User: The target is the carrier domain of non-reducing polyketide synthase 1 from Elsinoe fawcettii.

Target sequence: PAGPTIITRVMHIIAAETDVDSSELVDQAAFENLGVDSLMSLTISARFREELDMDISSTLFTDFPTVGEMKKFFSQYD

Starting minibinder: QEEIEQLDNINIEELREKLNRYSSELFNFFNKLFDEGGGSLPPSTVKRFKRALRIFMRRMEKKERRRRQQ

Co-folded model of the target and the binder:
């Protein structure tokens, strides 16, 4: 039996750190507009590394600036 | 460990030293904001750095624990 997908875990972490309702985390939403500043992006990236046991680039939120782009990136690990 | 829980009580100099120890990225960003603020940071920003630091510290302690068990 498989556990939750990587994308599901990613979205839970983003929701927890941004404190936005899950209905606001739509694919076209830009992290900048969801309140993800430089310090929050470092915090979220650190949680990804720690909780998902992955090597996460420090440029993640720059390289994938929307929820949809982020989900596309993580889909390669599911 | 309980040392992570004690972060609430450290001063800004201690926070800076721990950031340097656990994450060069946080340390560099801290220094940038610290310098831009003329040698100070808003209390809310300090809390955010402490929160991020806790995460980096947990990861370091997990890696150290695994090494001891080998």
């Amino acid at each position: 039996p498989a556990g939750p997908t990587i994308i599901t875990r990613v979205m839970h972490i983003i929701a927890a750190e941004t404190d936005v309702d899950s209905s606001e985390l739509v694919d076209q939403a830009a992290f900048e507009n969801l309140g993800v500043d430089s310090l929050m992006s470092l915090t979220i990236s650190a949680r990804f590394r720690e909780e998902l046991d992955m090597d996460i680039s420090s440029t993640l939120f720059t390289d994938f600036p929307t929820v949809g782009e982020m989900k596309k990136f993580f889909s390669q690990y599911d | 460990q309980e040392e992570i829980e004690q972060l609430d009580n450290i001063n800004i100099e201690e926070l800076r030293e721990k950031l340097n120890r656990y994450s060069s990225e946080l340390f560099n960003f801290f220094n940038k904001l610290f310098d831009e603020g003329g040698g100070s940071l808003p209390p809310s920003t300090v809390k955010r750095f402490k929160r991020a630091l806790r995460i980096f510290m947990r990861r370091m302690e997990k890696k150290e624990r695994r090494r001891r068990q080998q």

Every structure and outcome here is a prediction, and none is a measurement.

The first trial is Arg51→Ser. The binder's Arg51 forms a salt bridge with target Glu17 but lies near the like-charged target Arg47. Does the binder attach better after the swap?

Model: No, it is predicted to attach less well, and no reliable bound pose emerges. Losing the salt bridge probably outweighs any relief from repulsion. The starting design remains the reference, the best so far, on which each trial builds.

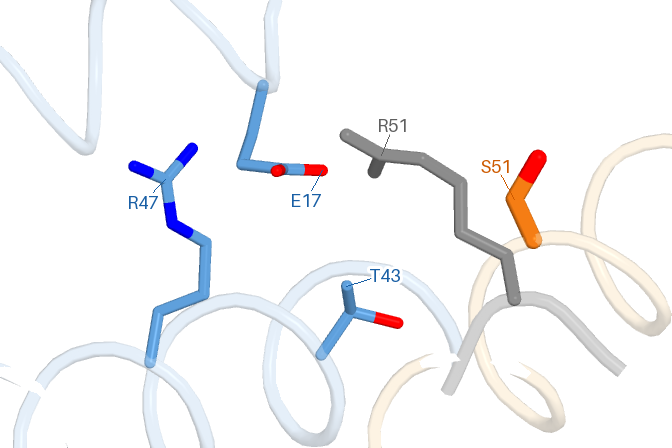
Arg51→Ser, with the old side chain in gray, the new one in orange, and target Glu17, Thr43 and Arg47 in blue. In every panel, a dashed line is a polar contact in that particular model; only those that persist from model to model count as bonds in the text.

User: The binder's Phe56, in helix 4, rests against target Ala46. Is binding gained or reduced with Phe56→Met?

Model: Gained, by a large predicted margin. Methionine keeps the Ala46 contact, while binder Glu25 now packs against target Ser58 and binder Arg59 pairs with target Asp55. A flexible chain may fit this spot better than a bulky ring. This variant becomes the reference.

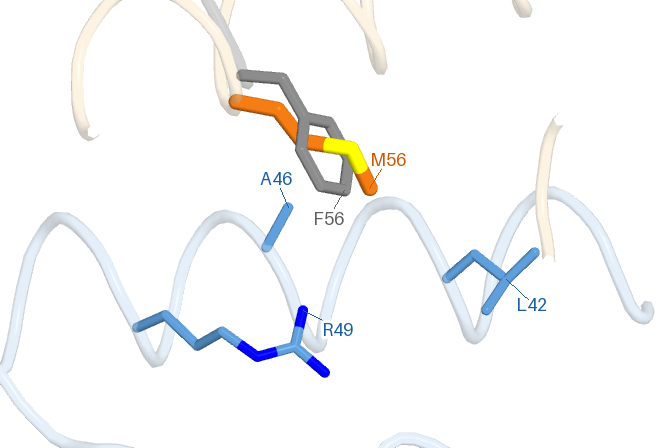
Phe56→Met beside target Leu42, Ala46 and Arg49.

User: Besides pairing with target Asp55, binder Arg59 lies against target Arg49 and Glu50. Could Arg59→Ile cost the binder some grip?

Model: Yes, the modelled grip loosens. The pose shifts, putting isoleucine against target Arg47, Glu50 and Glu51. Binder Glu25 loses its hydrogen bond to target Ser58, and binder Ile55 leaves target Ala46. Those losses and the missing salt bridge may explain the drop. The reference stays.

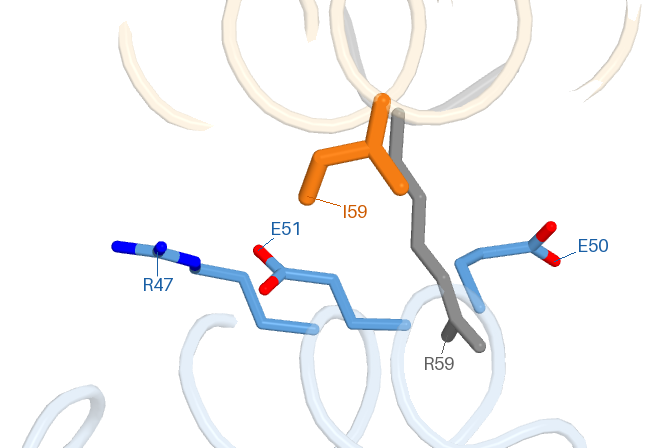
Arg59→Ile near target Arg47, Glu50 and Glu51, with the old binder laid onto the new pose.

User: What does Arg59→Pro, replacing the same arginine, do to binding?

Model: It greatly weakens predicted binding, so the swap is dropped. Proline touches only target Glu50, and the salt bridges from binder Lys62 to target Glu50 and from binder Arg66 to target Asp53 disappear. Lacking a backbone amide hydrogen, proline probably distorts this stretch of helix 4.

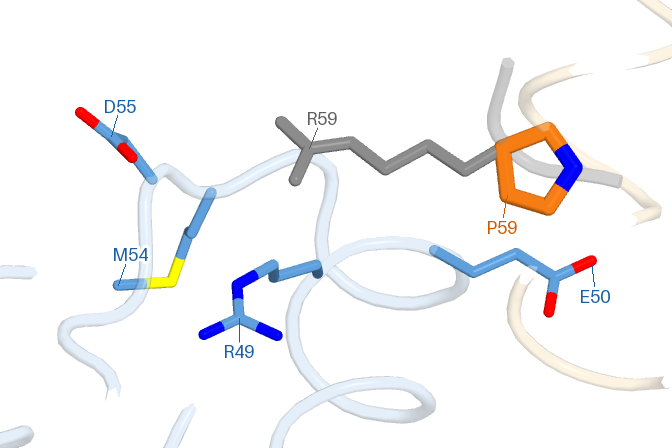
Arg59→Pro with target Arg49, Glu50, Met54 and Asp55.

User: Arg51→Val replaces the binder's partner for target Glu17. Would this variant outcompete the reference?

Model: No, it is expected to lose by a wide margin, and it cannot be placed confidently on the target. Valine offers no charge to Glu17 and suits helices poorly, either of which could matter. Arginine stays.

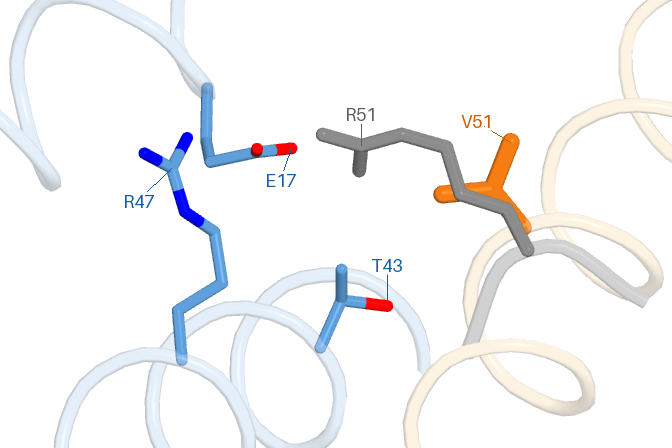
Arg51→Val near target Glu17, Thr43 and Arg47.

User: Leu26→Pro/Arg51→Gly changes a helix 3 contact with target Leu42 along with that same Glu17 partner. Is binding up, down or flat?

Model: Down sharply in the prediction, with no dependable pose. Both proline and glycine tend to destabilize helices, and glycine cannot form the salt bridge, but their effects cannot be separated here. Neither is kept.

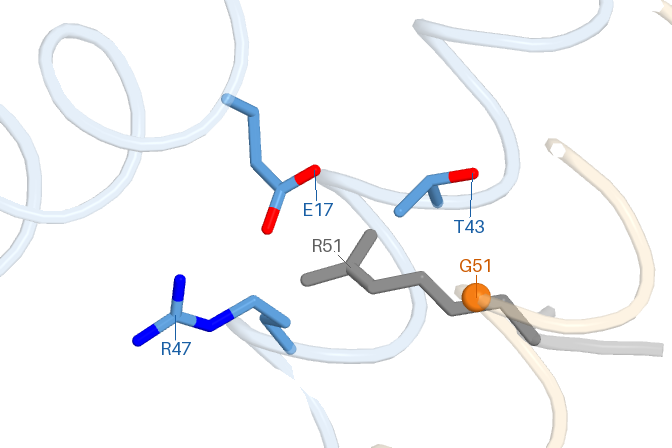
Arg51→Gly with target Glu17, Thr43 and Arg47.

User: Binder Ile55 sits against target Ala46 and Arg47, and binder Arg66 pairs with target Asp53. Does the binder attach better after Ile55→Leu/Arg66→Lys?

Model: No, it is predicted to attach far less well, and the reference stands. Both new residues keep the old partners, and binder Arg59 even adds packing against target Asp53. The contacts do not explain this result.

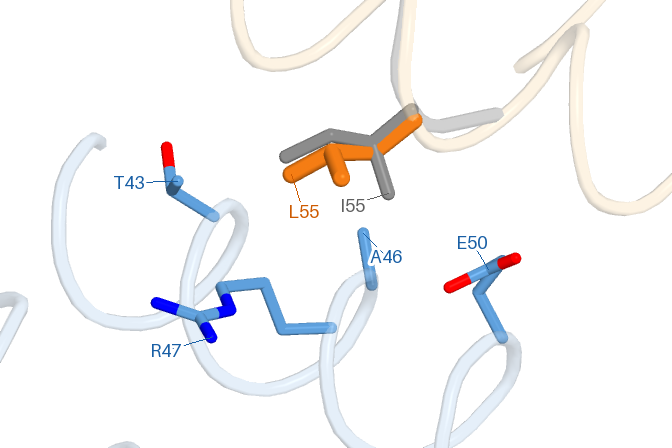
Ile55→Leu among target Thr43, Ala46, Arg47 and Glu50.

User: The binder's Met56 touches target Ala46. Is binding gained or reduced with Met56→Glu?

Model: Gained, according to the prediction. Glutamate still touches Ala46 and adds a salt bridge to target Arg49. Binder Arg59 gains packing against target Asp53, though binder Glu25 slips off target Leu42. Matching the nearby positive charge is the likely benefit, and Glu56 joins the reference.

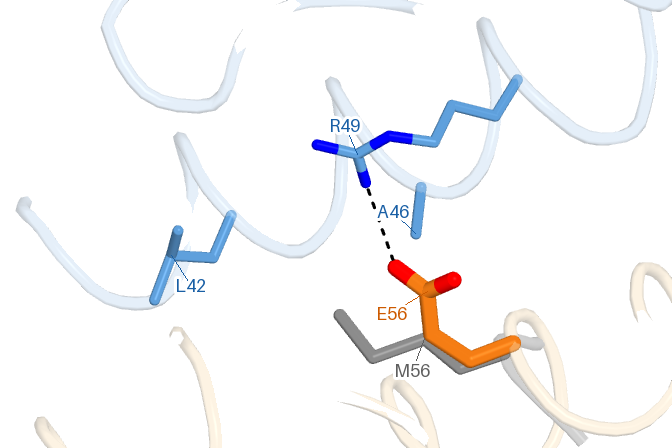
Met56→Glu beside target Leu42, Ala46 and Arg49.

User: In the binder's helix 3, Glu25 contacts target Ser58 and Leu26 contacts target Leu42. Could Glu25→Leu/Leu26→Val cost some grip?

Model: Yes, the predicted grip loosens greatly, leaving no trustworthy pose. Leucine's side chain cannot hydrogen-bond to serine, and the shorter valine may not reach target Leu42. Either swap could be responsible, and both are set aside.

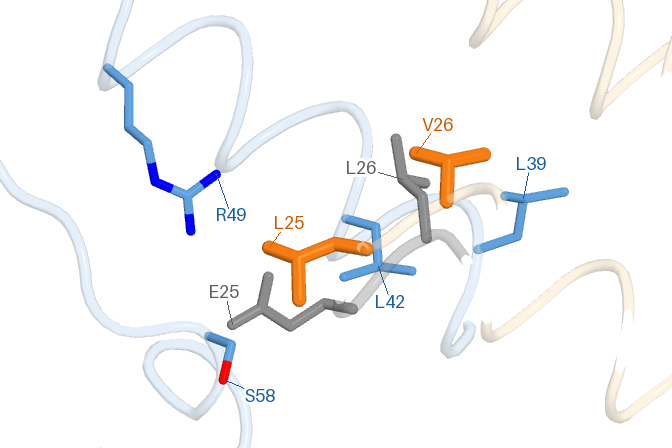
Glu25→Leu/Leu26→Val with target Leu39, Leu42, Arg49 and Ser58.

User: Binder Leu26 and Phe49 lean on target Leu42 and Leu39, respectively. What does Leu26→Phe/Phe49→Ala do to binding?

Model: It weakens computed binding severely, and the binder's placement becomes uncertain. A ring might crowd position 26, while alanine might leave a hollow at 49, though the pair does not show which matters. The reference is unchanged.

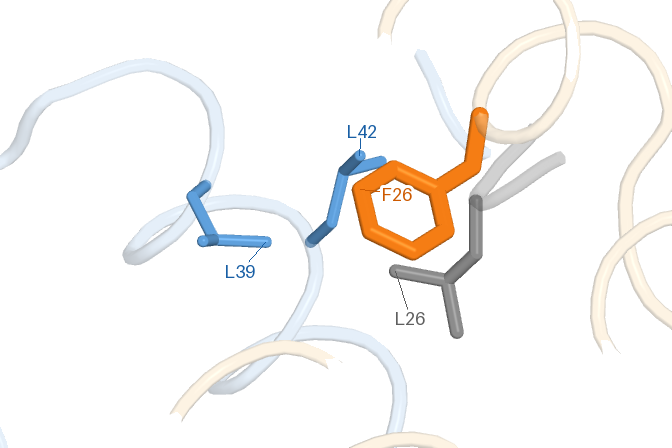
Leu26→Phe near target Leu39 and Leu42, with the variant laid onto the earlier design's pose.

User: Binder Arg58 only grazes target Glu50. Would the Arg58→Asn variant outcompete the reference?

Model: Plausibly not; they look evenly matched in the prediction. Asparagine also just brushes Glu50, so this side chain seems to contribute little in this pose. The reference keeps arginine.

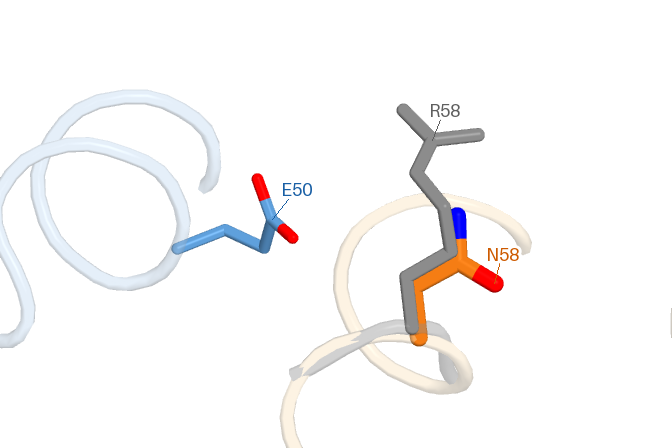
Arg58→Asn beside target Glu50.

User: Binder Phe29, in helix 3, covers target Ser38, Leu39 and Leu42. Up, down or flat: binding after Phe29→Leu?

Model: Up, as modelled. Leucine touches the same residues, and binder Glu25 regains its contact with target Leu42. A smaller hydrophobic side chain may let the helix settle more comfortably. Leu29 is carried forward.

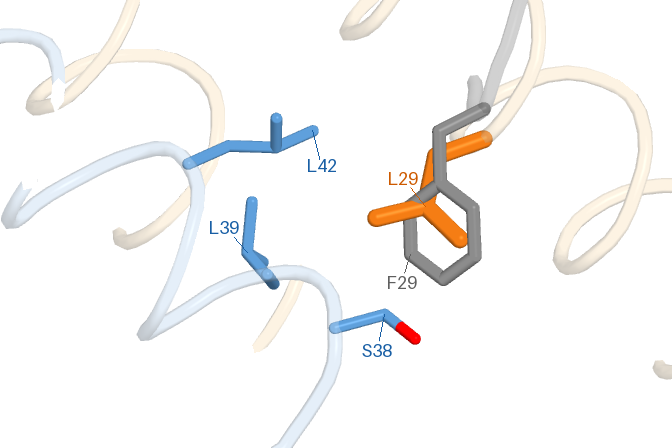
Phe29→Leu with target Ser38, Leu39 and Leu42.

User: Binder Arg48 forms a salt bridge with target Asp37 and lies along target Leu39. Does the binder attach better after Arg48→Met?

Model: No, it is expected to attach much less well. Methionine preserves the Leu39 contact but not the salt bridge, which suggests that the charge is what counts here. Arg48 stays.

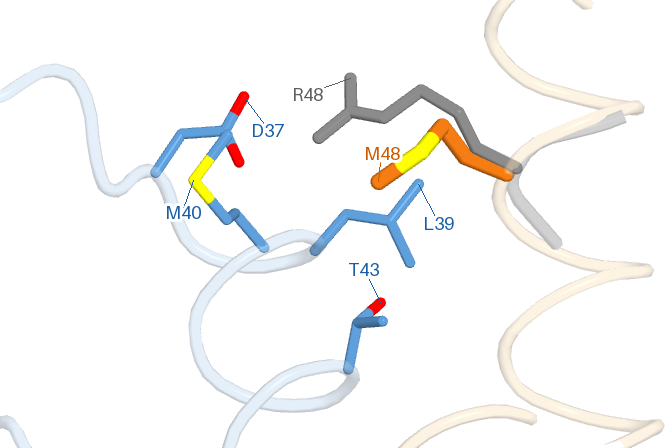
Arg48→Met near target Asp37, Leu39, Met40 and Thr43.

User: Binder Arg51 pairs with target Glu17, close to target Arg47. Binder Arg59 now touches target Arg49, Glu50 and Asp53, with salt bridges to Asp53 and Asp55. Is binding gained or reduced with Arg51→Lys/Arg59→Ile?

Model: Gained in the prediction, so both swaps enter the reference. Lysine keeps the Glu17 bridge, touches target Thr43 and is no longer close to the charge of Arg47. Isoleucine rests on target Ala46, Arg49 and Glu50. Binder Arg58 takes over from binder Lys62 in pairing with Glu50, while binder Leu29 and Glu56 lose contact with target Leu42 and Ala46, respectively.

Arg59→Ile alone fared worse earlier, so reduced repulsion at position 51 is a tempting explanation. However, binder positions 29 and 56 have also changed since then, and neither swap can take sole credit.

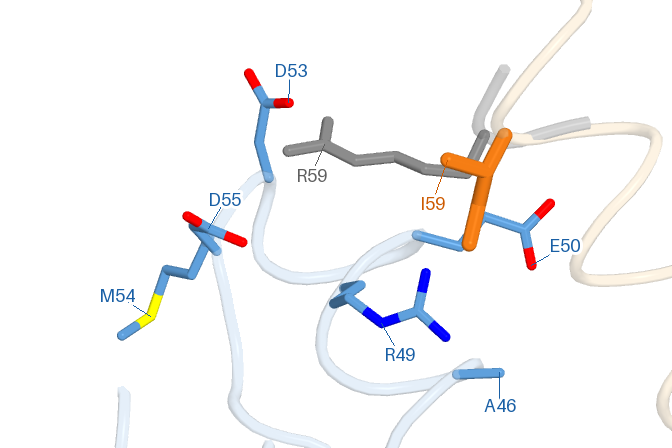
Arg59→Ile with target Ala46, Arg49, Glu50, Asp53, Met54 and Asp55.

User: Binder Thr45 hardly reaches target Leu39. Could Thr45→Tyr cost some grip?

Model: No, the modelled grip stays about as before. Tyrosine does pack against Leu39, but the added contact apparently brings little net benefit. The reference keeps threonine.

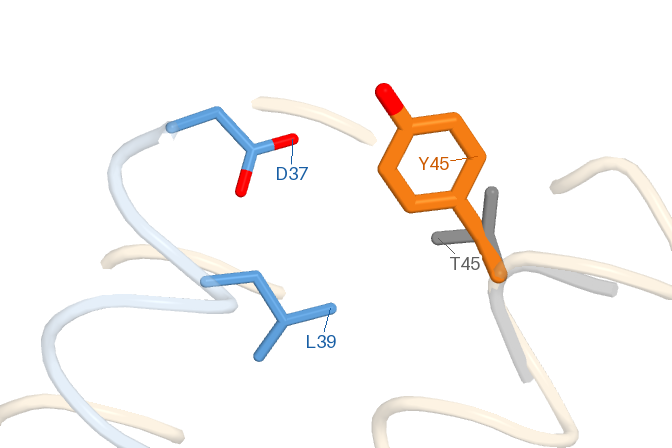
Thr45→Tyr beside target Asp37 and Leu39.

User: Binder Phe49 contacts target Leu39, and binder Ile55 lies across target Ala46, Arg47 and Glu50. What does Phe49→Leu/Ile55→Asn do to binding?

Model: It weakens predicted binding greatly. Leucine still touches Leu39, but asparagine retains only Ala46, and target Glu50 trades its salt bridge with binder Arg58 for one with binder Lys62. A polar side chain may pack poorly at 55, although losing the ring at 49 could also hurt. Neither swap is kept.

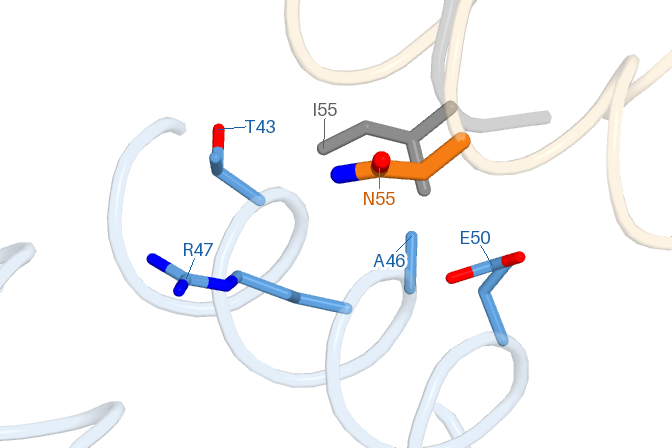
Ile55→Asn among target Thr43, Ala46, Arg47 and Glu50.

User: Binder Arg58 now lies against target Glu50 and forms a salt bridge with it. Would the Arg58→Pro variant outcompete the reference?

Model: No, it is predicted to lose heavily. Proline makes no lasting target contact, binder Ile55 leaves target Glu50, and binder Ile59 leaves target Arg49. Asparagine was tolerated here before the bridge formed, so the cost may come from losing that newer bridge, bending the helix, or both. The reference holds.

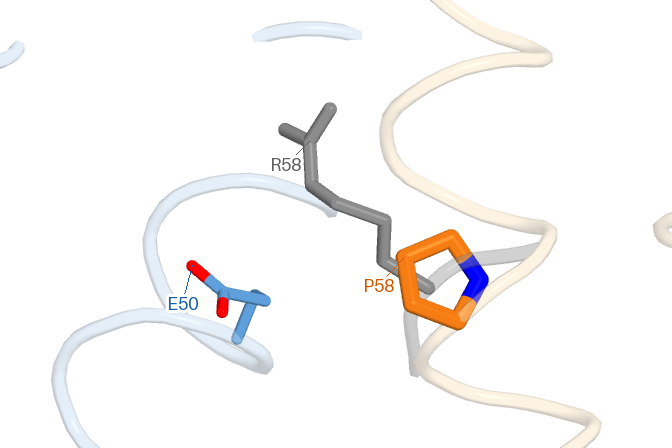
Arg58→Pro beside target Glu50.

User: Which design ranks best overall?

Model: The one carrying Phe29→Leu/Arg51→Lys/Phe56→Glu/Arg59→Ile. It is predicted to bind far better than the start, with a confidently modelled interface.

Final sequence: QEEIEQLDNINIEELREKLNRYSSELFNLFNKLFDEGGGSLPPSTVKRFKKALRIEMRIMEKKERRRRQQ

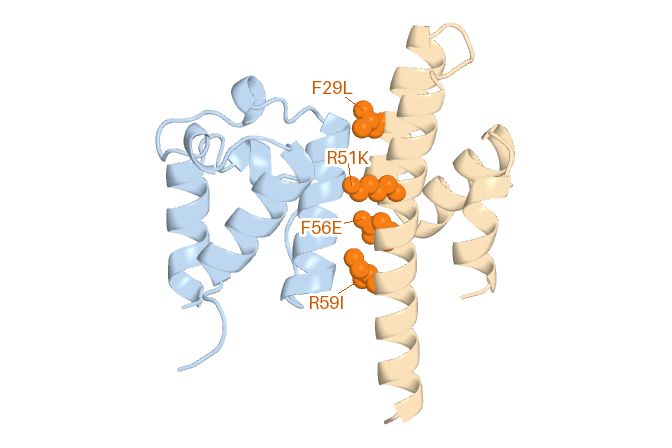
The final complex, with the target in pale blue, the binder in pale orange and the side chains that differ from the start as orange spheres.

User: What does this target want from a binder?

Model: The predictions favor hydrophobic packing bordered by matched charges. Binder Leu26, Leu29 and Phe49 cover the patch around target Leu39 and Leu42, with leucine preferred to phenylalanine at 29. Binder Ile55 and Ile59 cover the area around target Ala46 and Glu50, although Ile59 is favored only alongside the other retained swaps.

Around that packing, the binder does best with positive side chains at 48 and 51, facing target Asp37 and Glu17, and glutamate at 56, facing target Arg49. Binder Arg58 and Arg66 pair with target Glu50 and Asp53, and binder Glu25 hydrogen-bonds to target Ser58.

The predictions argue against removing the charge at binder position 48 or 51, placing phenylalanine at 56, or putting proline in the contacting helices. Positions 25, 26, 49, 55 and 66 are best left alone on this evidence: they change only in paired swaps, but all those pairs fare far worse, even the chemically conservative one.